# Mutating an antibody Fv against a DUF1330 protein

The target is a DUF1330 domain-containing protein from Alphaproteobacteria: MPKGYWVAHIDVEDTERYKDYIAANAAPFAEYGARFLVRGGRKEVREGQMRSRTVVIEFKDFETAKACYDSVAYQDAKALRDPVSAGDMEIIEGYGG

The starting Fv, numbered sequentially along each chain, is: VH: QVQLQESGPGLVKPSETLSLTCTVSGFSISKNYWHWVRQAPGKGLEWLGVIYPRGDTHYNTPFTSRLTISVDTSKNQFSLKLSSVTAADTAVYYCARERGAALDHWGQGTLVTVSS VL: EIVLTQSPDFQSVTPKEKVTITCRASQSVSNNLHWYQQKPDQSPKLLIKHISTLESGIPSRFSGSGSGTDFTLTINSLEAEDAATYYCQQNRKGTATFGQGTKLEIK

The predicted pose of the binder on its target:
Amino acid sequence: MPKGYWVAHIDVEDTERYKDYIAANAAPFAEYGARFLVRGGRKEVREGQMRSRTVVIEFKDFETAKACYDSVAYQDAKALRDPVSAGDMEIIEGYGG
Amino acid sequence: QVQLQESGPGLVKPSETLSLTCTVSGFSISKNYWHWVRQAPGKGLEWLGVIYPRGDTHYNTPFTSRLTISVDTSKNQFSLKLSSVTAADTAVYYCARERGAALDHWGQGTLVTVSS
Amino acid sequence: EIVLTQSPDFQSVTPKEKVTITCRASQSVSNNLHWYQQKPDQSPKLLIKHISTLESGIPSRFSGSGSGTDFTLTINSLEAEDAATYYCQQNRKGTATFGQGTKLEIK
């Protein structure tokens, strides 16, 4: 089965409030088997414009990635980051043949 | 099923401190951000400030010297103190829950009158 | 210091009409723009969050649109109980700001 991914590009506007989100997202990430592949690592933008922080998270499959996002626990965590971050986030199925 | 209820004195003398408590039921106060908003008679909504899960706060600029918001997680309550009040502080005071940047639950409001 | 300016301040409306209320922000609020309804002697009630998402239990005649700095609340086929004051609100960077309000009355 192809893996499921979260791909996000984020500007964090208040690092202290964003820590509230990070603390709260640990439980749903553990429950749904989230694995960080990219977590705000060094990057160089070569074309176009990108927000400053990139996150890539891998899940067992696309449905598991959706279930994590839609879970009560993750939505509670997301509510803490909404006023202090701006970003684009998608859930996408991996290429894996 | 999330319910918020404001309580406190409805009459406060000028120069004294206005003190209100918001009691939260049906939801843990430690999981969200919590706001105070007021409305002077016949006027619009005015945001006062917010308290976060770790107890830190952010206040609307005109109130930074007079406003204190605090939380008591053991009682599932958060509170407002506004010092040195004048007639201009007469208003209905609301507490509200923030979820996803929106204020999705509000108390019913309590009128506080500042008068001699 | 984000200022939200609503238009109109007041509107007298006839039932069944389409009503449009606008909210303009002094700078971009991203998608952190929300709409509230307040009836006389009642608490504000969340109608629409994040520009266009209806809160649970809100009738489908309410809708929201816009982006960046320009936002619109629409009531498609007004009902008598929709007579109220409507507020837009932004909450970017933890500082909430409300528009001045738009009062709708029934003719």

All structures and binding effects here are computed, and would need experiments to confirm them.

## Heavy-chain loops and CDR-L3

Heavy-chain Arg54 in CDR-H2 forms salt bridges with target Glu16 and Asp20, hydrogen-bonds to the Glu16 backbone and lies near the like-charged Arg17. Evaluate Arg54His: better binder, worse binder, or equivalent?

Prediction: A far worse binder than the start. The variant cannot be placed reliably on the target, so the cause is uncertain. Histidine, shorter and mostly uncharged, may fit this site poorly.

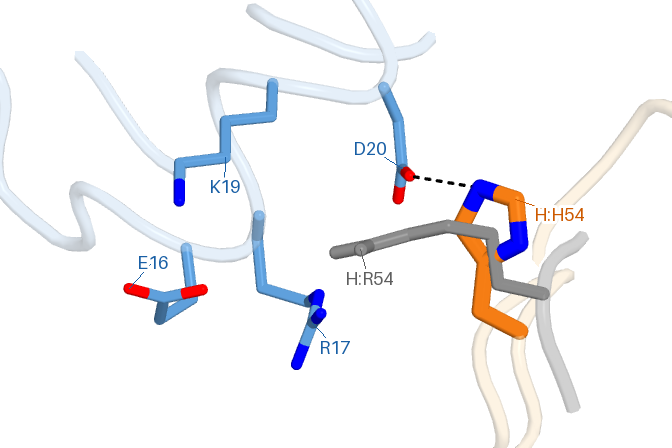
Heavy-chain Arg54His is shown with target Glu16, Arg17 and Asp20 (old side chain gray, new orange, target residues blue). Throughout, dashed lines are the polar contacts of just the one model drawn; some don't hold up in repeat predictions, and the text doesn't count them.

Light-chain Lys93 in CDR-L3 rests against target Glu13 and shares a backbone-to-backbone hydrogen bond with target Pro83. Does Lys93Leu tend to improve or spoil binding?

Prediction: It seems to do neither. Leucine keeps both contacts, suggesting that the positive charge contributes little.

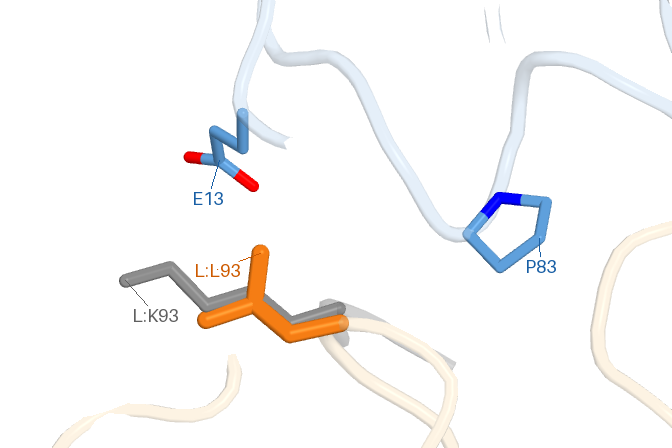
Light-chain Lys93Leu is shown with target Glu13 and Pro83.

Heavy-chain Arg99 in CDR-H3 forms a salt bridge with target Asp76 and lies against Ala79, while light-chain Gly94 grazes target Pro83. Is the variant combining Arg99Gln and Gly94Ala the better binder?

Prediction: No, it is far worse, and no reliable complex emerges. Losing the salt bridge without a compensating contact may matter, but the two mutations cannot be judged separately.

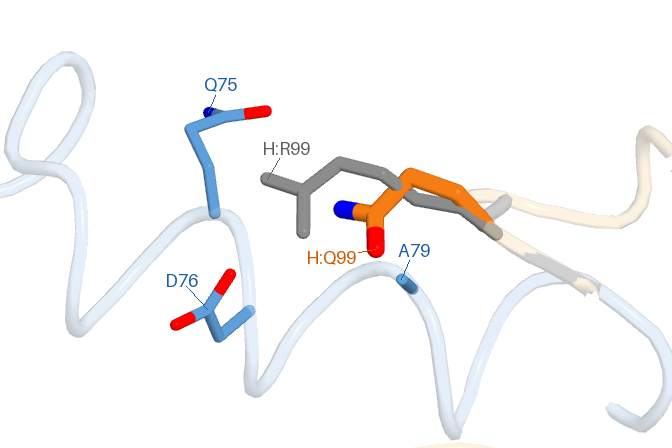
Heavy-chain Arg99Gln, laid onto the earlier design's pose, is shown with target Gln75, Asp76 and Ala79.

Light-chain Lys93Gly removes the side chain that touches target Glu13. Does this favour binding or disfavour it?

Prediction: Neither, it seems. The Glu13 contact goes and the backbone bond to target Pro83 stays, so the side chain looks dispensable. The start remains the running best.

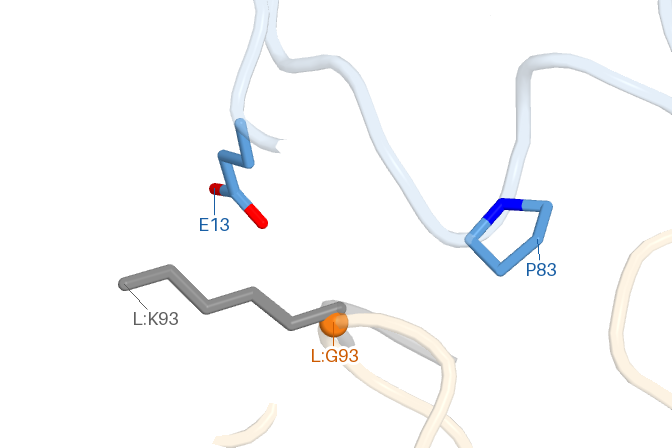
Light-chain Lys93Gly is shown with target Glu13 and Pro83.

## The target's acidic loop

Heavy-chain His58 in CDR-H2 makes no consistent contact with the target. Does His58Lys do anything to binding at all?

Prediction: Yes, it strengthens it, and the variant becomes the running best. Lysine forms a salt bridge with target Asp14, probably because it has the reach and dependable charge that histidine lacks.

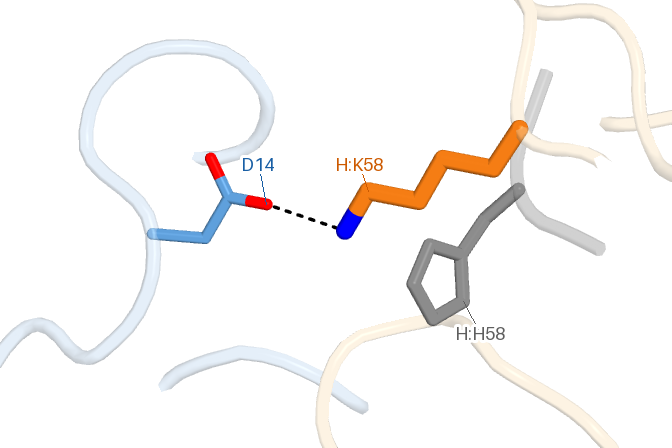
Heavy-chain His58Lys is shown with target Asp14.

Light-chain Ser30 in CDR-L1 has no stable partner on the target. How would Ser30Asn change the binder's engagement?

Prediction: It strengthens engagement and is carried forward. Asparagine hydrogen-bonds to target Glu13, its longer side chain apparently spanning a gap that serine cannot.

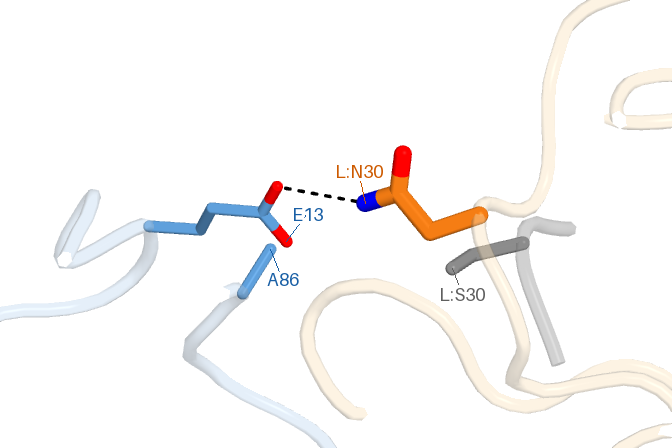
Light-chain Ser30Asn is shown with target Glu13 and Ala86.

## The target's helices and Pro83 loop

In the running best, heavy-chain Arg99 lies against target Asp76 and Ala79, pairing its charge with the aspartate. Evaluate Arg99Tyr: better binder, worse binder, or equivalent?

Prediction: A better binder, and the new running best. Tyrosine covers the same residues and hydrogen-bonds to target Asp76 and the Gln75 backbone. Heavy-chain Ala101 gains contact with target Asp82, while heavy-chain Gly100 loses a backbone bond to target Ala79. A ring with a polar tip seems to more than repay the lost salt bridge.

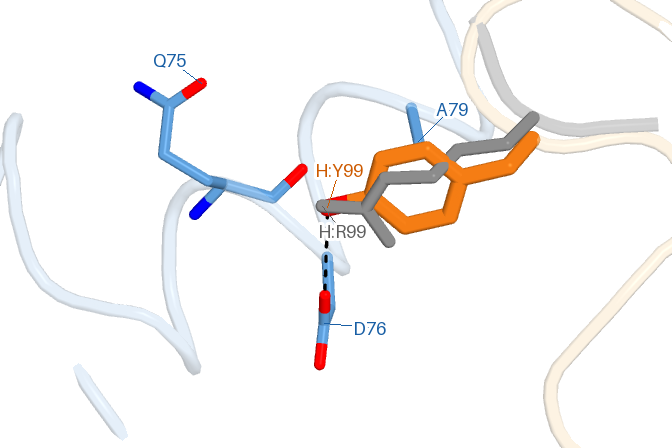
Heavy-chain Arg99Tyr is shown with target Gln75, Asp76 and Ala79.

Heavy-chain Pro53 in CDR-H2 only brushes target Asp20. Does Pro53Arg tend to improve or spoil binding?

Prediction: It seems to do neither, so proline stays. Arginine reaches target Leu80, but a charged group beside a hydrophobic residue may offer little net gain.

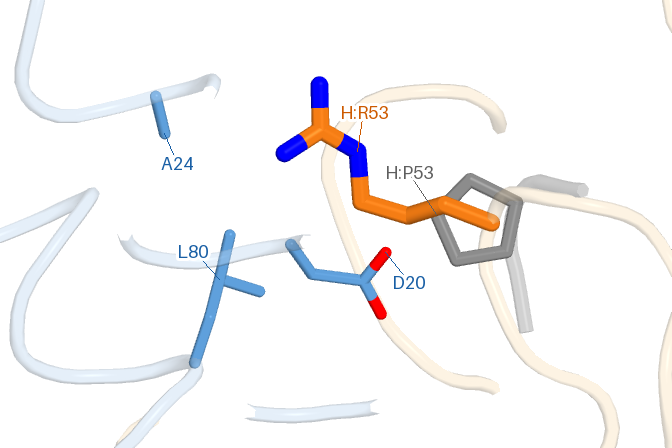
Heavy-chain Pro53Arg is shown with target Asp20, Ala24 and Leu80.

Light-chain Gly94 in CDR-L3 makes glancing contact with target Pro83 and Val84. Is the Gly94Leu variant the better binder here?

Prediction: No, it is comparable and is not kept. Leucine settles against target Arg17, Pro83 and Val84, and the contacts do not explain why this brings no benefit.

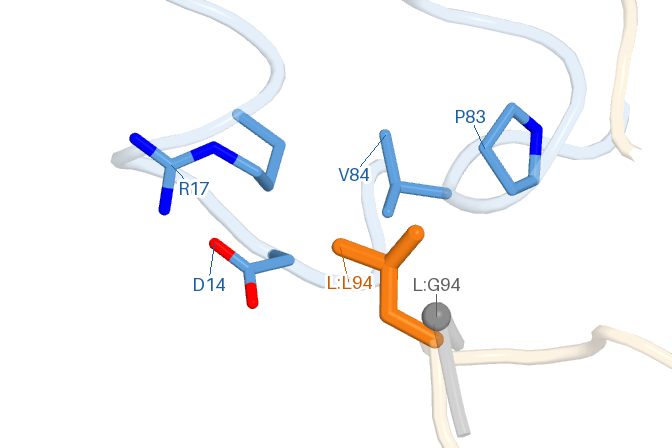
Light-chain Gly94Leu is shown with target Arg17, Pro83 and Val84.

Light-chain Lys93 still meets target Glu13 and bonds to the Pro83 backbone. Does Lys93Phe favour binding or disfavour it?

Prediction: Neither, it seems, and lysine stays. Both contacts persist, and light-chain Gly94 adds a backbone bond to target Pro83. With leucine, glycine and phenylalanine all tolerated, position 93 probably works through its main chain.

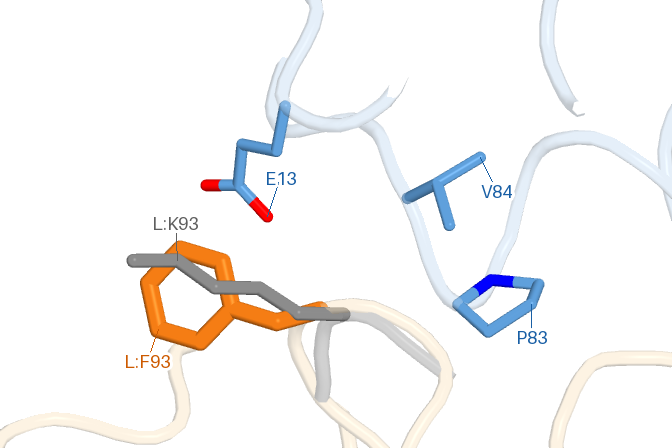
Light-chain Lys93Phe is shown with target Glu13, Pro83 and Val84.

Heavy-chain Tyr52 leans on target Arg17, and heavy-chain Pro53 skims target Asp20. Do Tyr52Phe and Pro53Leu together do anything to binding?

Prediction: Yes, they strengthen it, and both join the running best. Phenylalanine keeps the Arg17 contact without a hydroxyl, and leucine fits against target Asp20 and Leu80. The added packing is a plausible cause, though this variant isolates neither mutation.

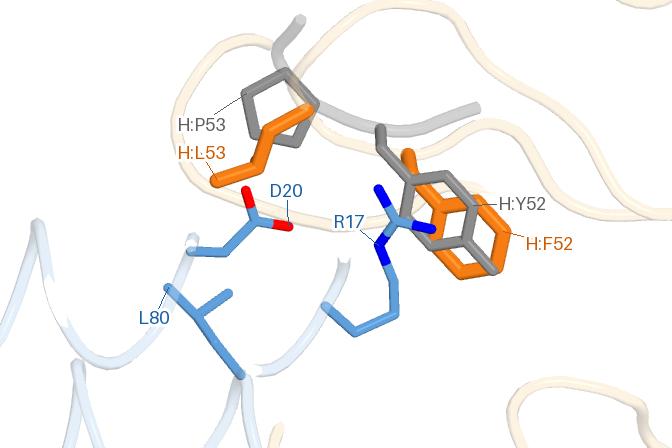
Heavy-chain Tyr52Phe and Pro53Leu are shown with target Arg17, Asp20 and Leu80.

## In and around the heavy-chain contacts

Heavy-chain Ala102 in CDR-H3 has no lasting contact with the target. How would Ala102Gly change engagement?

Prediction: It weakens engagement, so alanine stays. Glycine makes no lasting contact either, but heavy-chain Ala101 loses its hold on target Asp82 and Pro83, and light-chain Asn32 loses its hydrogen bond to the target's Asp82 backbone. Glycine's flexibility may unsettle the loop that positions these residues.

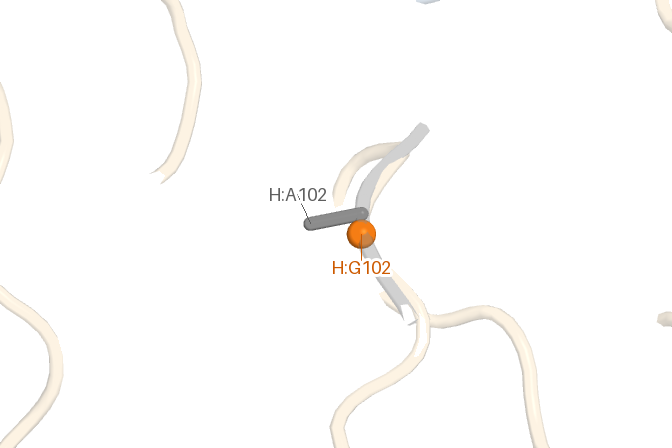
Heavy-chain Ala102Gly is shown with no target residue near enough to draw.

Heavy-chain Tyr33 in CDR-H1 sits against target Arg17 and Leu80, hydrogen-bonding to Asp20 and the Leu80 backbone. Evaluate Tyr33Trp: better binder, worse binder, or equivalent?

Prediction: A far worse binder, so tyrosine stays. Tryptophan touches target Arg17, Asp20, Leu80 and Pro83 and keeps the Asp20 bond, while the heavy-chain Leu53 backbone gains one to the same aspartate. However, the Leu80 backbone bond disappears, heavy-chain Tyr99 loses its bond to target Gln75, and heavy-chain Ala101 leaves target Asp82. The larger ring may displace CDR-H3.

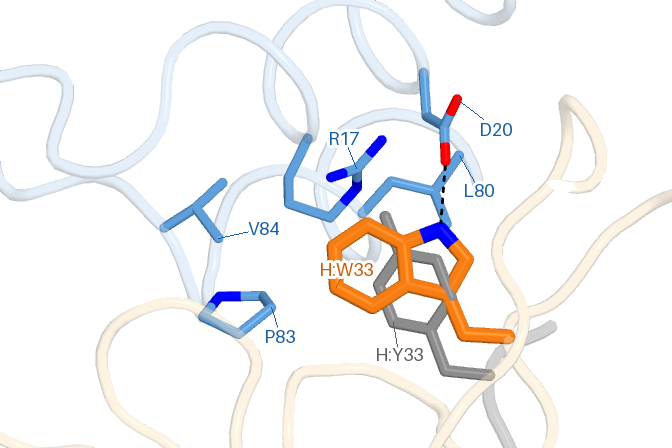
Heavy-chain Tyr33Trp is shown with target Arg17, Asp20, Leu80 and Pro83.

Heavy-chain Leu53 nestles against target Asp20 and Leu80. Does Leu53Ser tend to improve or spoil binding?

Prediction: It tends to spoil it. Serine hardly reaches Asp20 and misses Leu80, although heavy-chain Tyr33 gains packing against target Asp20. A small polar side chain probably fills this space poorly.

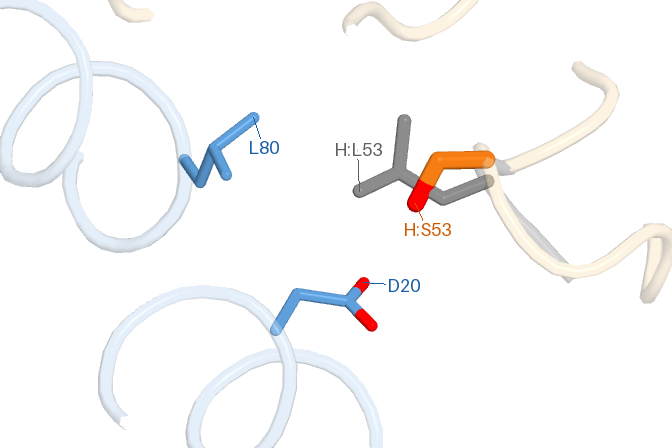
Heavy-chain Leu53Ser is shown with target Asp20 and Leu80.

Heavy-chain Leu53Val shortens the same leucine beside target Asp20 and Leu80. Is this variant the better binder?

Prediction: No, it is comparable, and leucine stays. Valine retains only the Asp20 contact. Set beside serine, this suggests that aliphatic bulk matters more than reaching Leu80.

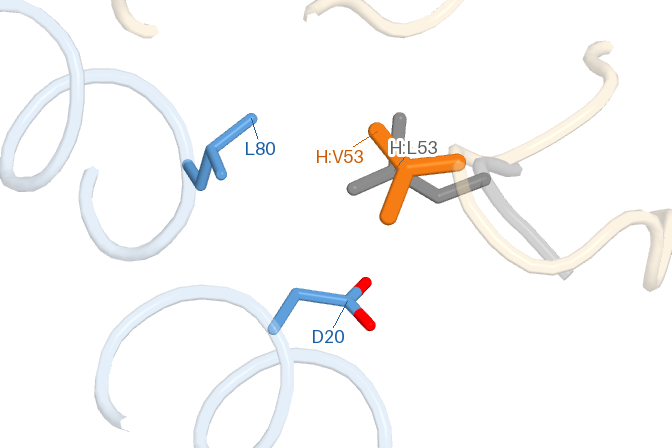
Heavy-chain Leu53Val is shown with target Asp20 and Leu80.

Heavy-chain Arg54 still bridges target Glu16 and Asp20 and bonds to the Glu16 backbone, close to target Arg17. Does Arg54Tyr favour binding or disfavour it?

Prediction: Neither, it seems, and arginine stays. Tyrosine merely grazes target Asp20 and Ala23, while heavy-chain Tyr33 shifts its packing from target Arg17 to Asp20. Relief of charge repulsion may offset the lost bridges. Losing charge therefore cannot simply explain the histidine result, though that variant lacks the mutations since carried forward.

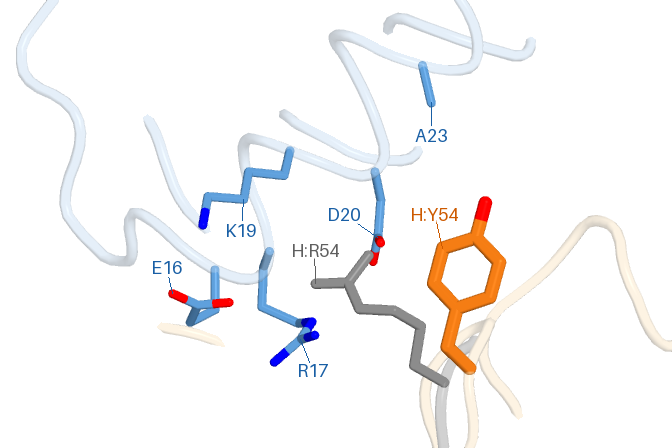
Heavy-chain Arg54Tyr is shown with target Glu16, Arg17, Asp20 and Ala23.

Heavy-chain Glu98 in CDR-H3 lightly touches target Pro83. Does Glu98Tyr do anything to binding at all?

Prediction: Yes, it weakens it. Tyrosine presses against target Asp82 and Pro83, and other binder residues gain contacts with target Pro83, Ala86 and Glu13. Yet heavy-chain Tyr99 and light-chain Asn32 lose their bonds to the target backbone, and heavy-chain Ala101 leaves target Pro83. The ring may crowd out interactions worth more than those it adds.

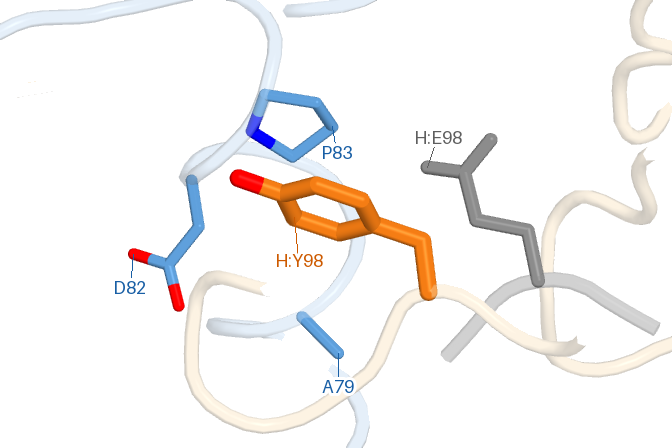
Heavy-chain Glu98Tyr is shown with target Ala79, Asp82 and Pro83.

## The whole interface

The overall best carries heavy-chain Tyr52Phe, Pro53Leu, His58Lys and Arg99Tyr with light-chain Ser30Asn, and is predicted to bind far better than the start.

Its sequence is: VH: QVQLQESGPGLVKPSETLSLTCTVSGFSISKNYWHWVRQAPGKGLEWLGVIFLRGDTKYNTPFTSRLTISVDTSKNQFSLKLSSVTAADTAVYYCAREYGAALDHWGQGTLVTVSS VL: EIVLTQSPDFQSVTPKEKVTITCRASQSVNNNLHWYQQKPDQSPKLLIKHISTLESGIPSRFSGSGSGTDFTLTINSLEAEDAATYYCQQNRKGTATFGQGTKLEIK

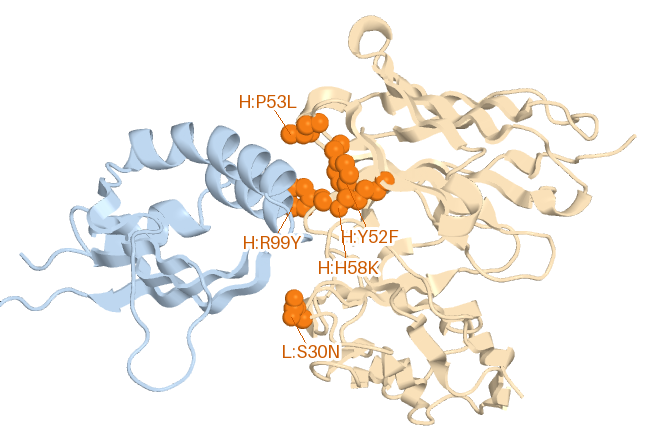
The whole complex shows the target in pale blue and the binder in pale orange, with side chains that differ from the start as orange spheres.

Against the target's helices, the predictions favour tyrosines at heavy-chain 33 and 99, which combine packing with hydrogen bonds to aspartates and the target backbone. They also favour leucine or valine at heavy-chain 53, alongside heavy-chain Phe52 and Asp56, which both engage target Arg17. At the acidic loop, they favour lysine at heavy-chain 58 for target Asp14, and asparagine at light-chain 30, which joins light-chain Arg92 at target Glu13.

Light-chain 93 accepts varied side chains, and heavy-chain 54 accepts arginine or, in the best design, tyrosine. The predictions disfavour histidine there, as well as serine at heavy-chain 53, glycine at 102, tryptophan at 33 and tyrosine at 98. Extra bulk appears to be a poor trade when it costs hydrogen bonds to the target backbone or disturbs the fit of CDR-H3.